Engineer: How does a helical minibinder cover a sheet where hydrophobic side chains lie among acidic and basic ones? The target is a pyridoxamine 5'-phosphate oxidase-like protein from Nocardia.

Target sequence: MSIGLFGDLDGRRRVVDLSTAEAMRLLAGTLFGRVMFTREALPSMCLVNHLVEDDGTVVLRAGLIAPSSGVLRAGQRDVLAYEADEFDPVRYVGWSVVVVGFASVVTDSALLAGYRERLPAWGQSDTFLAIEPSTITGARLVDKSQQSAL

Starting binder: MSEEEEMEERFAERKRELFAMKFELRAREREVNRIYIRRLAEARSEEEKERILEEWGRESQEVWERRYEVAGAIAAAMLAQAEFREEMRRRRS

Modelled complex:
Amino acid sequence: MSIGLFGDLDGRRRVVDLSTAEAMRLLAGTLFGRVMFTREALPSMCLVNHLVEDDGTVVLRAGLIAPSSGVLRAGQRDVLAYEADEFDPVRYVGWSVVVVGFASVVTDSALLAGYRERLPAWGQSDTFLAIEPSTITGARLVDKSQQSAL
Amino acid sequence: MSEEEEMEERFAERKRELFAMKFELRAREREVNRIYIRRLAEARSEEEKERILEEWGRESQEVWERRYEVAGAIAAAMLAQAEFREEMRRRRS
């Protein structure tokens, strides 16, 4: 098995940029991602479920996230990086999307009621974060032998 | 190619490099899991299973730490590009 480290892909793969629209469509079509944060001065990534609103807002169900200052509280905003991906380990192809934006706790009761229905609990979390994307980027890993057929 | 276009291409190239590292680490994660799932299925004692689980945890943590570093680098590159674009907008005003 030939798996390189840091940019040493098996010469038969290529990384192709995604447009913003493609990146948002891929993100919206998936249910889970990882948010990066700091907990007690230690780097952390937490798996959460999400949805994407029509205006591009990314909503997370994320009761255990403690960005930069420990606990993100109502009325407080912080910058978060959120990522989602899919990877086919047999074909060695996939995609990855990263969103960076300001996050805040959702406190509006009508919104919360809707989000509880649309983002089912898979733990004890009852906290919802809304990320307003400042920037989004993504890439697709494709097989060079099939890149022109895409 | 203008200076602005040249810088945008450099940002794009850097991000592609980082995403390549991210995909490679994703592949490594899957391979580590495949190896250790097989070794657990083949283990013949509880002592051997415990040793395998400890090794699996250690290798998984190493991969996870590298994934975190690369994810952070991607976010940093995105923010740097955003800052560059804001600077170019200010220069044009």
């Amino acid at each position: 098995m030939s798996i390189g480290l840091f940019g040493d892909l098996d010469g038969r793969r290529r990384v192709v940029d995604l447009s913003t629209a493609e990146a948002m469509r891929l993100l919206a079509g998936t249910l889970f991602g990882r948010v990066m944060f700091t907990r007690e001065a230690l780097p952390s990534m937490c798996l959460v479920n999400h949805l994407v609103e029509d205006d591009g807002t990314v909503v997370l169900r994320a009761g255990l996230i403690a960005p930069s200052s420990g606990v993100l509280r109502a009325g407080q905003r912080d910058v978060l990086a959120y990522e989602a991906d899919e990877f086919d380990p047999v074909r060695y192809v996939g995609w990855s999307v990263v969103v960076v934006g300001f996050a805040s706790v959702v406190t509006d009761s009508a919104l919360l009621a809707g989000y509880r229905e649309r983002l089912p609990a898979w733990g004890q979390s009852d906290t919802f974060l809304a990320i307003e994307p400042s920037t989004i980027t993504g890439a697709r890993l494709v097989d060079k032998s099939q890149q022109s057929a895409l | 190619m203008s200076e602005e276009e040249e810088m945008e291409e450099r940002f794009a190239e850097r991000k592609r490099e980082l995403f390549a590292m991210k995909f490679e680490l994703r592949a490594r994660e899957r391979e580590v899991n495949r190896i250790y799932i097989r070794r657990l299925a083949e283990a013949r004692s509880e002592e051997e299973k415990e040793r395998i689980l400890e090794e699996w945890g250690r290798e998984s943590q190493e991969v996870w730490e590298r994934r975190y570093e690369v994810a952070g680098a991607i976010a940093a590159a995105m923010l740097a590009q955003a800052e560059f674009r804001e600077e170019m907008r200010r220069r044009r005003s």

Analyst: Its two helices have to match both shape and charge. All structures and binding outcomes here are a model's predictions, not assay measurements. Each step mutates the template, meaning the best design so far.

Engineer: Start with A20M+M78Q. Binder A20 only grazes the target, while M78 lies across target V98 to V100 and T135 to T137.

Analyst: The modelled interaction gets much weaker. M20 reaches target F6, R13 and L141, but Q78 only brushes T137, and the binder shifts. Losing methionine's hydrophobic cover is the likely cause, though neither mutation is isolated.

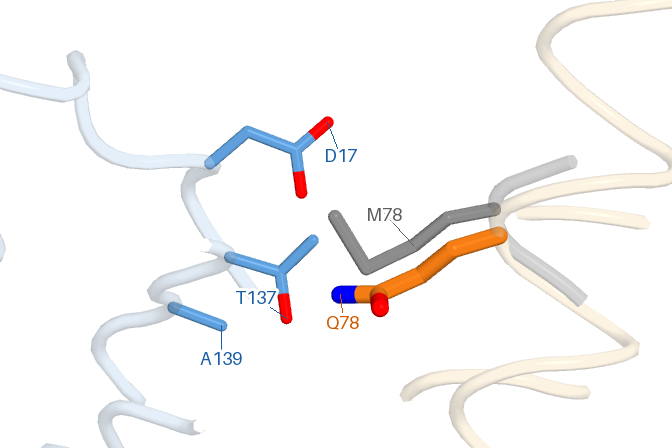
M78Q near target D17, T137 and A139, with the old binder laid onto the new pose, the old side chain gray, the new orange and target residues blue. These views use one predicted model apiece and draw its polar contacts as dashes; the description keeps to bonds found in a majority of the models.

Engineer: What about M21R? Binder M21 has no steady contact with the target.

Analyst: The predicted effect is negative. Arginine finds no partner either, and binder E24 loses contact with target G4. The contacts offer no clear explanation.

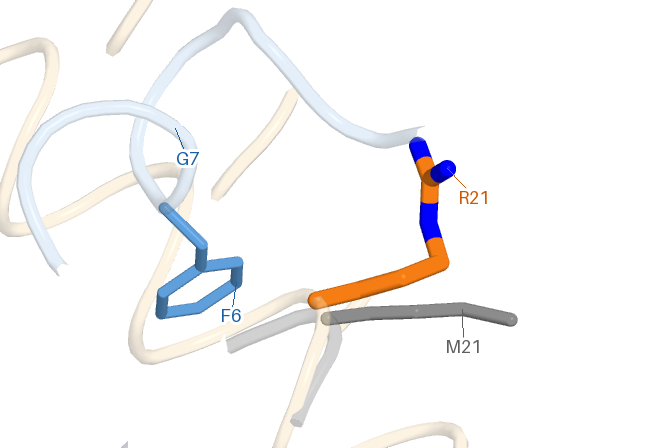
M21R near target F6 and G7.

Engineer: In K15V+L25V, the lysine hydrogen-bonds to target T137, and the leucine is off the interface.

Analyst: Predicted binding is about the same. The binder's new V15 just skims T137 and V25 stays clear, so that hydrogen bond appears dispensable.

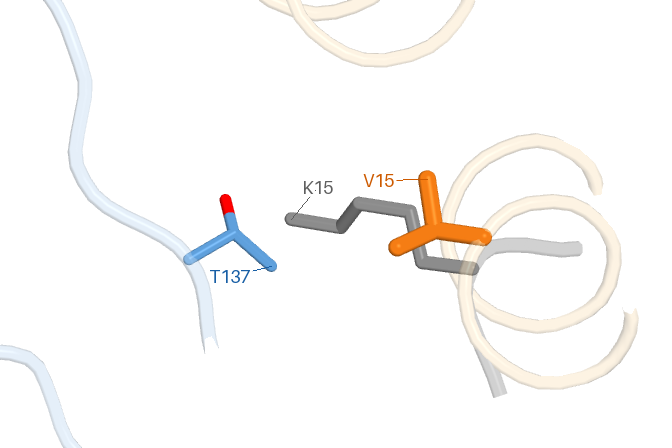
K15V beside target T137.

Engineer: And R30H, where the first helix meets target loop residue P89?

Analyst: The modelled interaction gets stronger, and this becomes the template. Histidine keeps the P89 contact, while binder E24 trades target G4 for F6. A compact ring may suit this loop better than a long, charged chain.

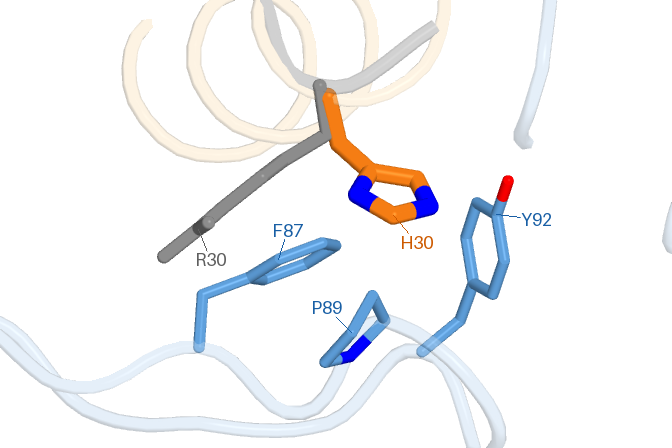
R30H with target F87, P89 and Y92.

Engineer: Take F23M+E24F. Binder F23 covers target G94 to S96 and A139 to L141, and E24 touches target F6.

Analyst: This is expected to be a much weaker binder. M23 retains only W95 and L141, although F24 meets target I3, L5 and F6. Extra loop contact probably cannot replace a ring spanning two strands, but either mutation could contribute.

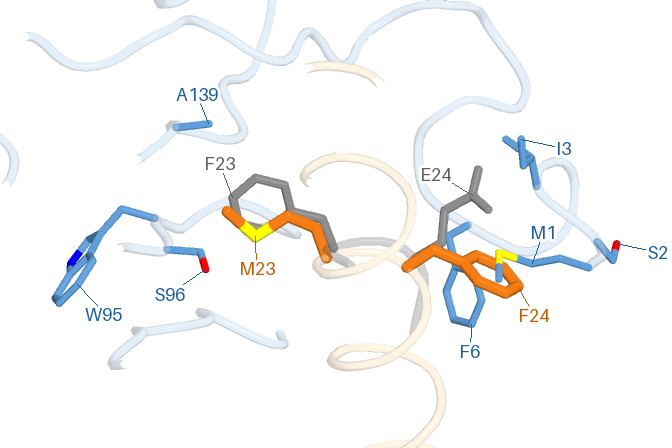
F23M+E24F with target I3, F6, W95, S96 and A139.

Engineer: What does A27G do? The alanine rests against target F87 and Y92.

Analyst: The predicted effect is neutral, so the template stays. Glycine only grazes those rings and target F6, suggesting that the methyl group adds little.

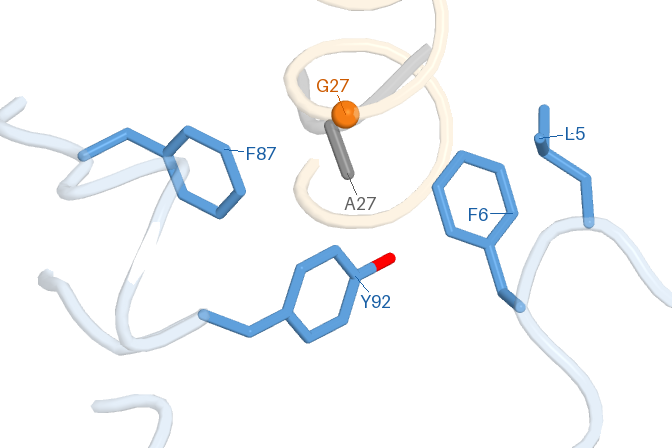
A27G near target L5, F6, F87 and Y92.

Engineer: Consider R16Q+A20E+E24G. Binder R16 touches target V15 and forms a salt bridge with D17. A20 skims target F6 and V15, and E24 contacts F6.

Analyst: The modelled interaction gets weaker. Q16 hydrogen-bonds to the V15 backbone and E20 touches V15, but G24 only brushes target I3. Losing the salt bridge and F6 contact may matter, and glycine may also loosen the helix.

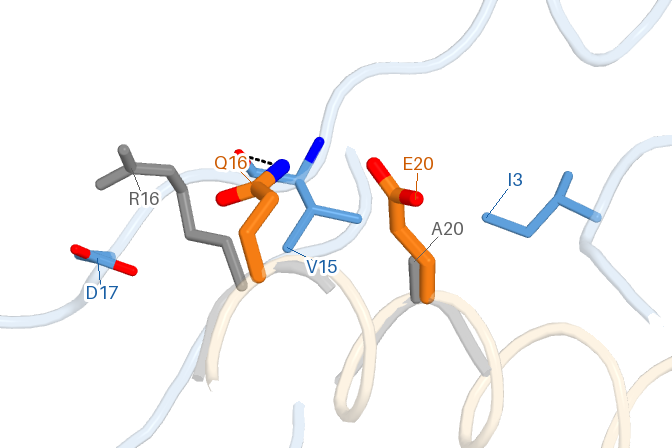
R16Q+A20E with target I3, V15 and D17.

Engineer: How about R16N+F19S+M78W? Alongside that arginine and the methionine spanning the strands, it changes binder F19, which covers target S96, V98 and T137 to A139.

Analyst: The predicted effect is strongly negative. The binder cannot be placed reliably, so its new contacts are unknown. Serine plausibly strips away hydrophobic cover, while tryptophan may be too bulky.

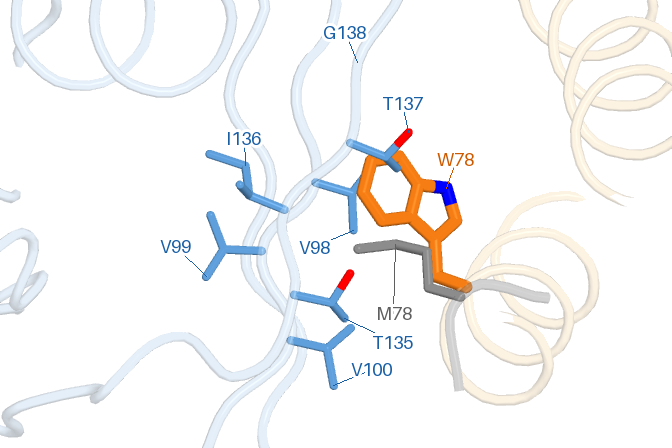
M78W laid onto the earlier design's pose, near target V98 to V100 and T135 to G138.

Engineer: G72T changes a second-helix glycine with no lasting target contact.

Analyst: The modelled interaction is essentially unchanged. Threonine also makes no steady contact, which probably explains it.

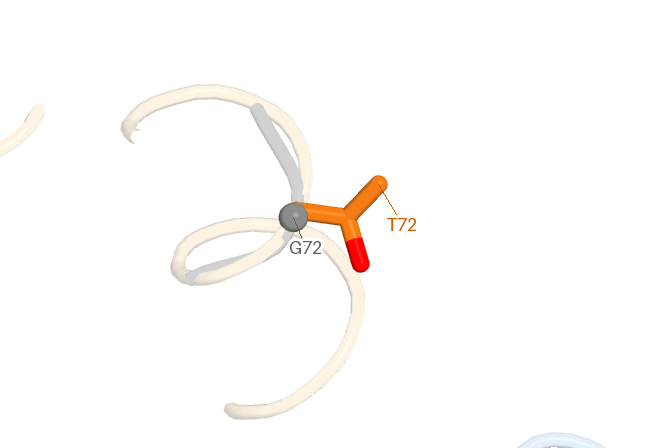
G72T, with no target residue close enough to draw.

Engineer: Next is A27G+E65R+A71I. Binder A27 meets target F87 and Y92, E65 has no steady partner, and A71 touches target M36.

Analyst: This is expected to be a stronger binder, and all three mutations enter the template. I71 reaches target E83 as well as M36, G27 makes only glancing contacts, and R65 finds no partner. Since A27G alone is neutral, better filling by isoleucine is a reasonable guess, but its share is not isolated.

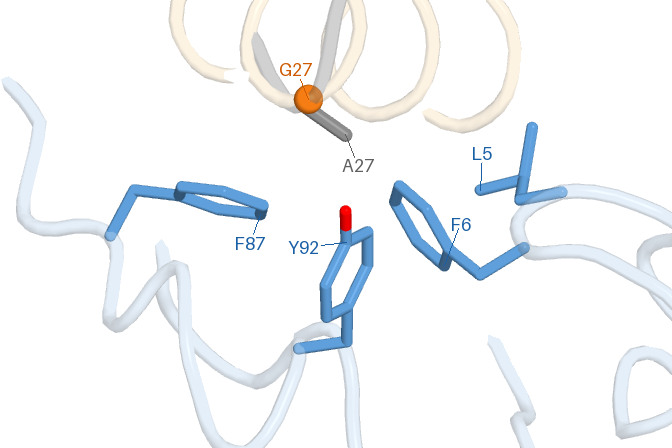
A27G beside target L5, F6, F87 and Y92.

Engineer: What of R16Y+Y68M+L79I? Binder R16 pairs with target D17, Y68 lies against target M36, P43 and S44, and L79 touches target V100.

Analyst: Predicted binding holds level, and the template stays. Y16 keeps target V15 but loses D17, M68 adds target M45, and I79 keeps V100. The salt bridge seems replaceable, at least in this combination.

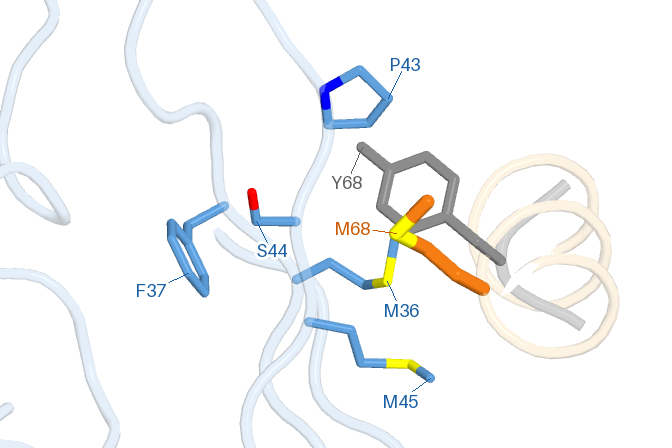
Y68M with target M36, F37 and P43 to M45.

Engineer: Then R16Q+I71R? That changes the same arginine, plus the isoleucine against target M36 and E83.

Analyst: The modelled interaction gets much weaker. R71 forms a salt bridge with E83, but sits against target M36 and M45 and close to the positive R34. Q16 hydrogen-bonds to the target's V15 backbone and loses D17. Repulsion and partial burial of charge may hurt, alongside that loss.

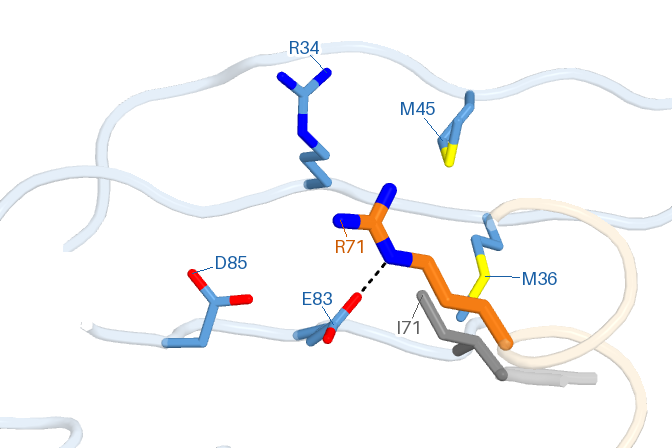
I71R among target R34, M36, M45, E83 and D85.

Engineer: In K15R+R16F+A20S, the lysine hydrogen-bonds to target T137, the arginine pairs with D17, and the alanine grazes V15.

Analyst: A weaker binder is expected. Binder R15 takes over the D17 salt bridge but leaves T137, F16 rests on V15, and S20 makes little contact. Earlier steps tolerate losing either original polar contact, so the cause is unclear.

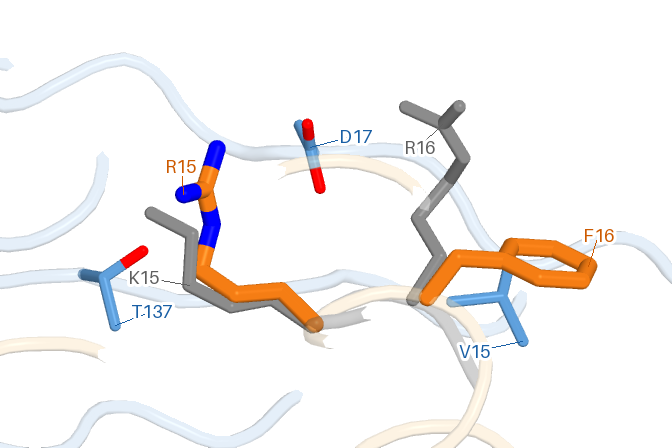
K15R+R16F with target V15, D17 and T137.

Engineer: How does A12L+I71F+I74L fare? Binder A12 skims target D17, I71 meets target M36 and E83, and I74 touches target V98.

Analyst: There is no real predicted change, and none is kept. L12 and L74 repeat the old contacts. F71 adds target M45, A81 and Y82, while binder K22 loses its salt bridge to target D85. Those changes may cancel.

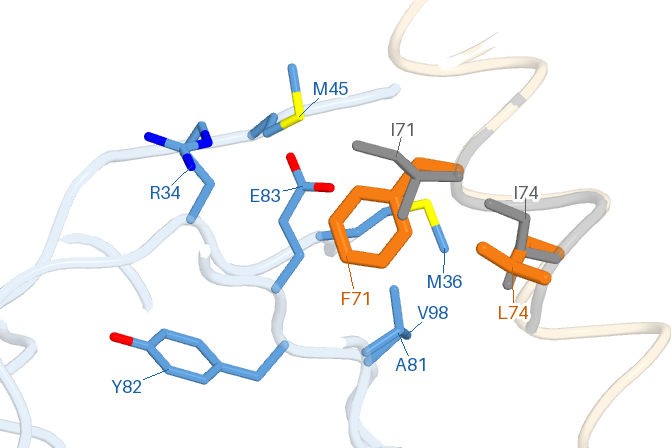
I71F+I74L with target M36, M45, A81, Y82, E83 and V98.

Engineer: And K22Y? The lysine forms salt bridges with target E83 and D85 and touches S96.

Analyst: The modelled interaction stays about as strong, so lysine remains. Tyrosine hydrogen-bonds to both acids and keeps S96, suggesting that a neutral polar group can stand in for the charge.

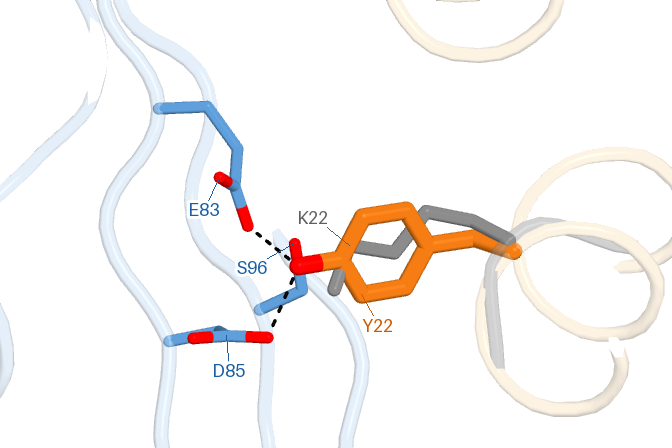
K22Y with target E83, D85 and S96.

Engineer: Consider R67Q+Y68S. Binder R67 pairs with target E83 and lies against R34, while Y68 contacts target M36, P43 and S44.

Analyst: The predicted effect is positive, making this the template. Q67 hydrogen-bonds to R34, S68 touches target S44 and M45, and binder W64 gains a hydrogen bond to the M45 backbone. Relieving repulsion probably helps, and the smaller serine may let the helix settle, but the two cannot be separated.

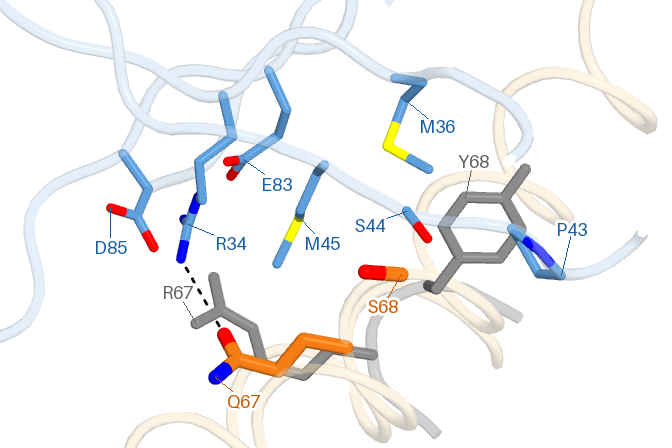
R67Q+Y68S with target R34, M36, P43 to M45, E83 and D85.

Engineer: What about R16M+W64L+S68F? Binder R16 contacts target V15 and D17, W64 meets target R34 and M45, and S68 touches target S44 and M45.

Analyst: This is expected to be a far weaker binder. M16 reaches target R13 to V15 and L141, L64 touches only target C46, and F68 meets target V35, M36, P43 and S44. The binder shifts, and its F19 loses target T137 and G138. Moving bulk along the second helix may disturb the fit of both helices.

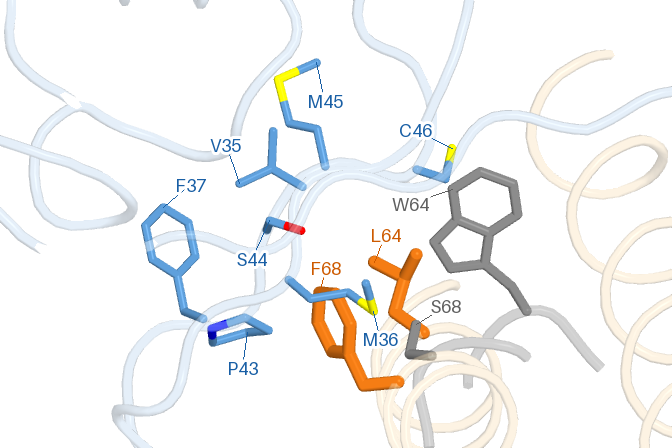
W64L+S68F with target V35 to F37 and P43 to C46.

Engineer: Which design comes out best?

Analyst: The one carrying A27G+R30H+E65R+R67Q+Y68S+A71I. It is expected to be a much stronger binder than the starting design, and its interface is predicted with confidence.

Final binder: MSEEEEMEERFAERKRELFAMKFELRGREHEVNRIYIRRLAEARSEEEKERILEEWGRESQEVWRRQSEVIGAIAAAMLAQAEFREEMRRRRS

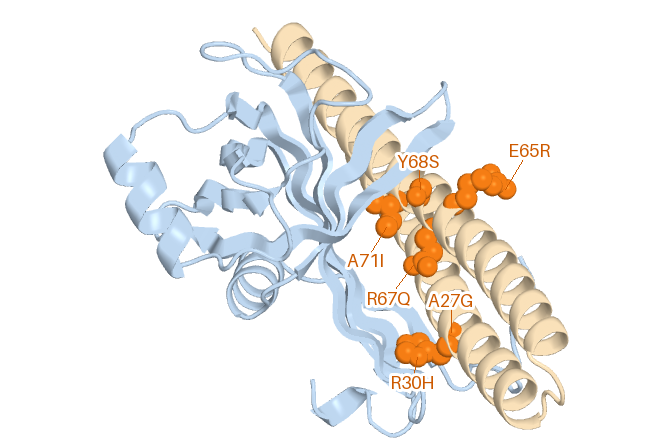
The whole final complex, with the target pale blue, the binder pale orange and side chains that differ from the start as orange spheres.

Engineer: So what does this target want from a binder?

Analyst: The predictions favor hydrophobic cover over its strands, supplied by binder F19, F23 and M78, with I74 and L79 alongside. Every step that replaces one of those first three is strongly negative in the model, although each includes other mutations.

Around the charged patch, they favor a partner for target E83 and D85 at binder position 22, either lysine or tyrosine. Position 71 suits a sizeable hydrophobic residue such as isoleucine or phenylalanine. Near target R34 and M45, the preferred binder combination is neutral Q67, small S68 and aromatic W64. At the edges, binder H30 is favored over arginine beside target P89, and R16 is a sound partner for target D17, though apparently not essential.

The predictions argue against shrinking the central rings, putting polar residues over the hydrophobic strands, or adding positive charge near target R34 just to reach the neighboring acids. Extra contacts alone do not ensure stronger predicted binding, especially when the binder shifts as it makes them.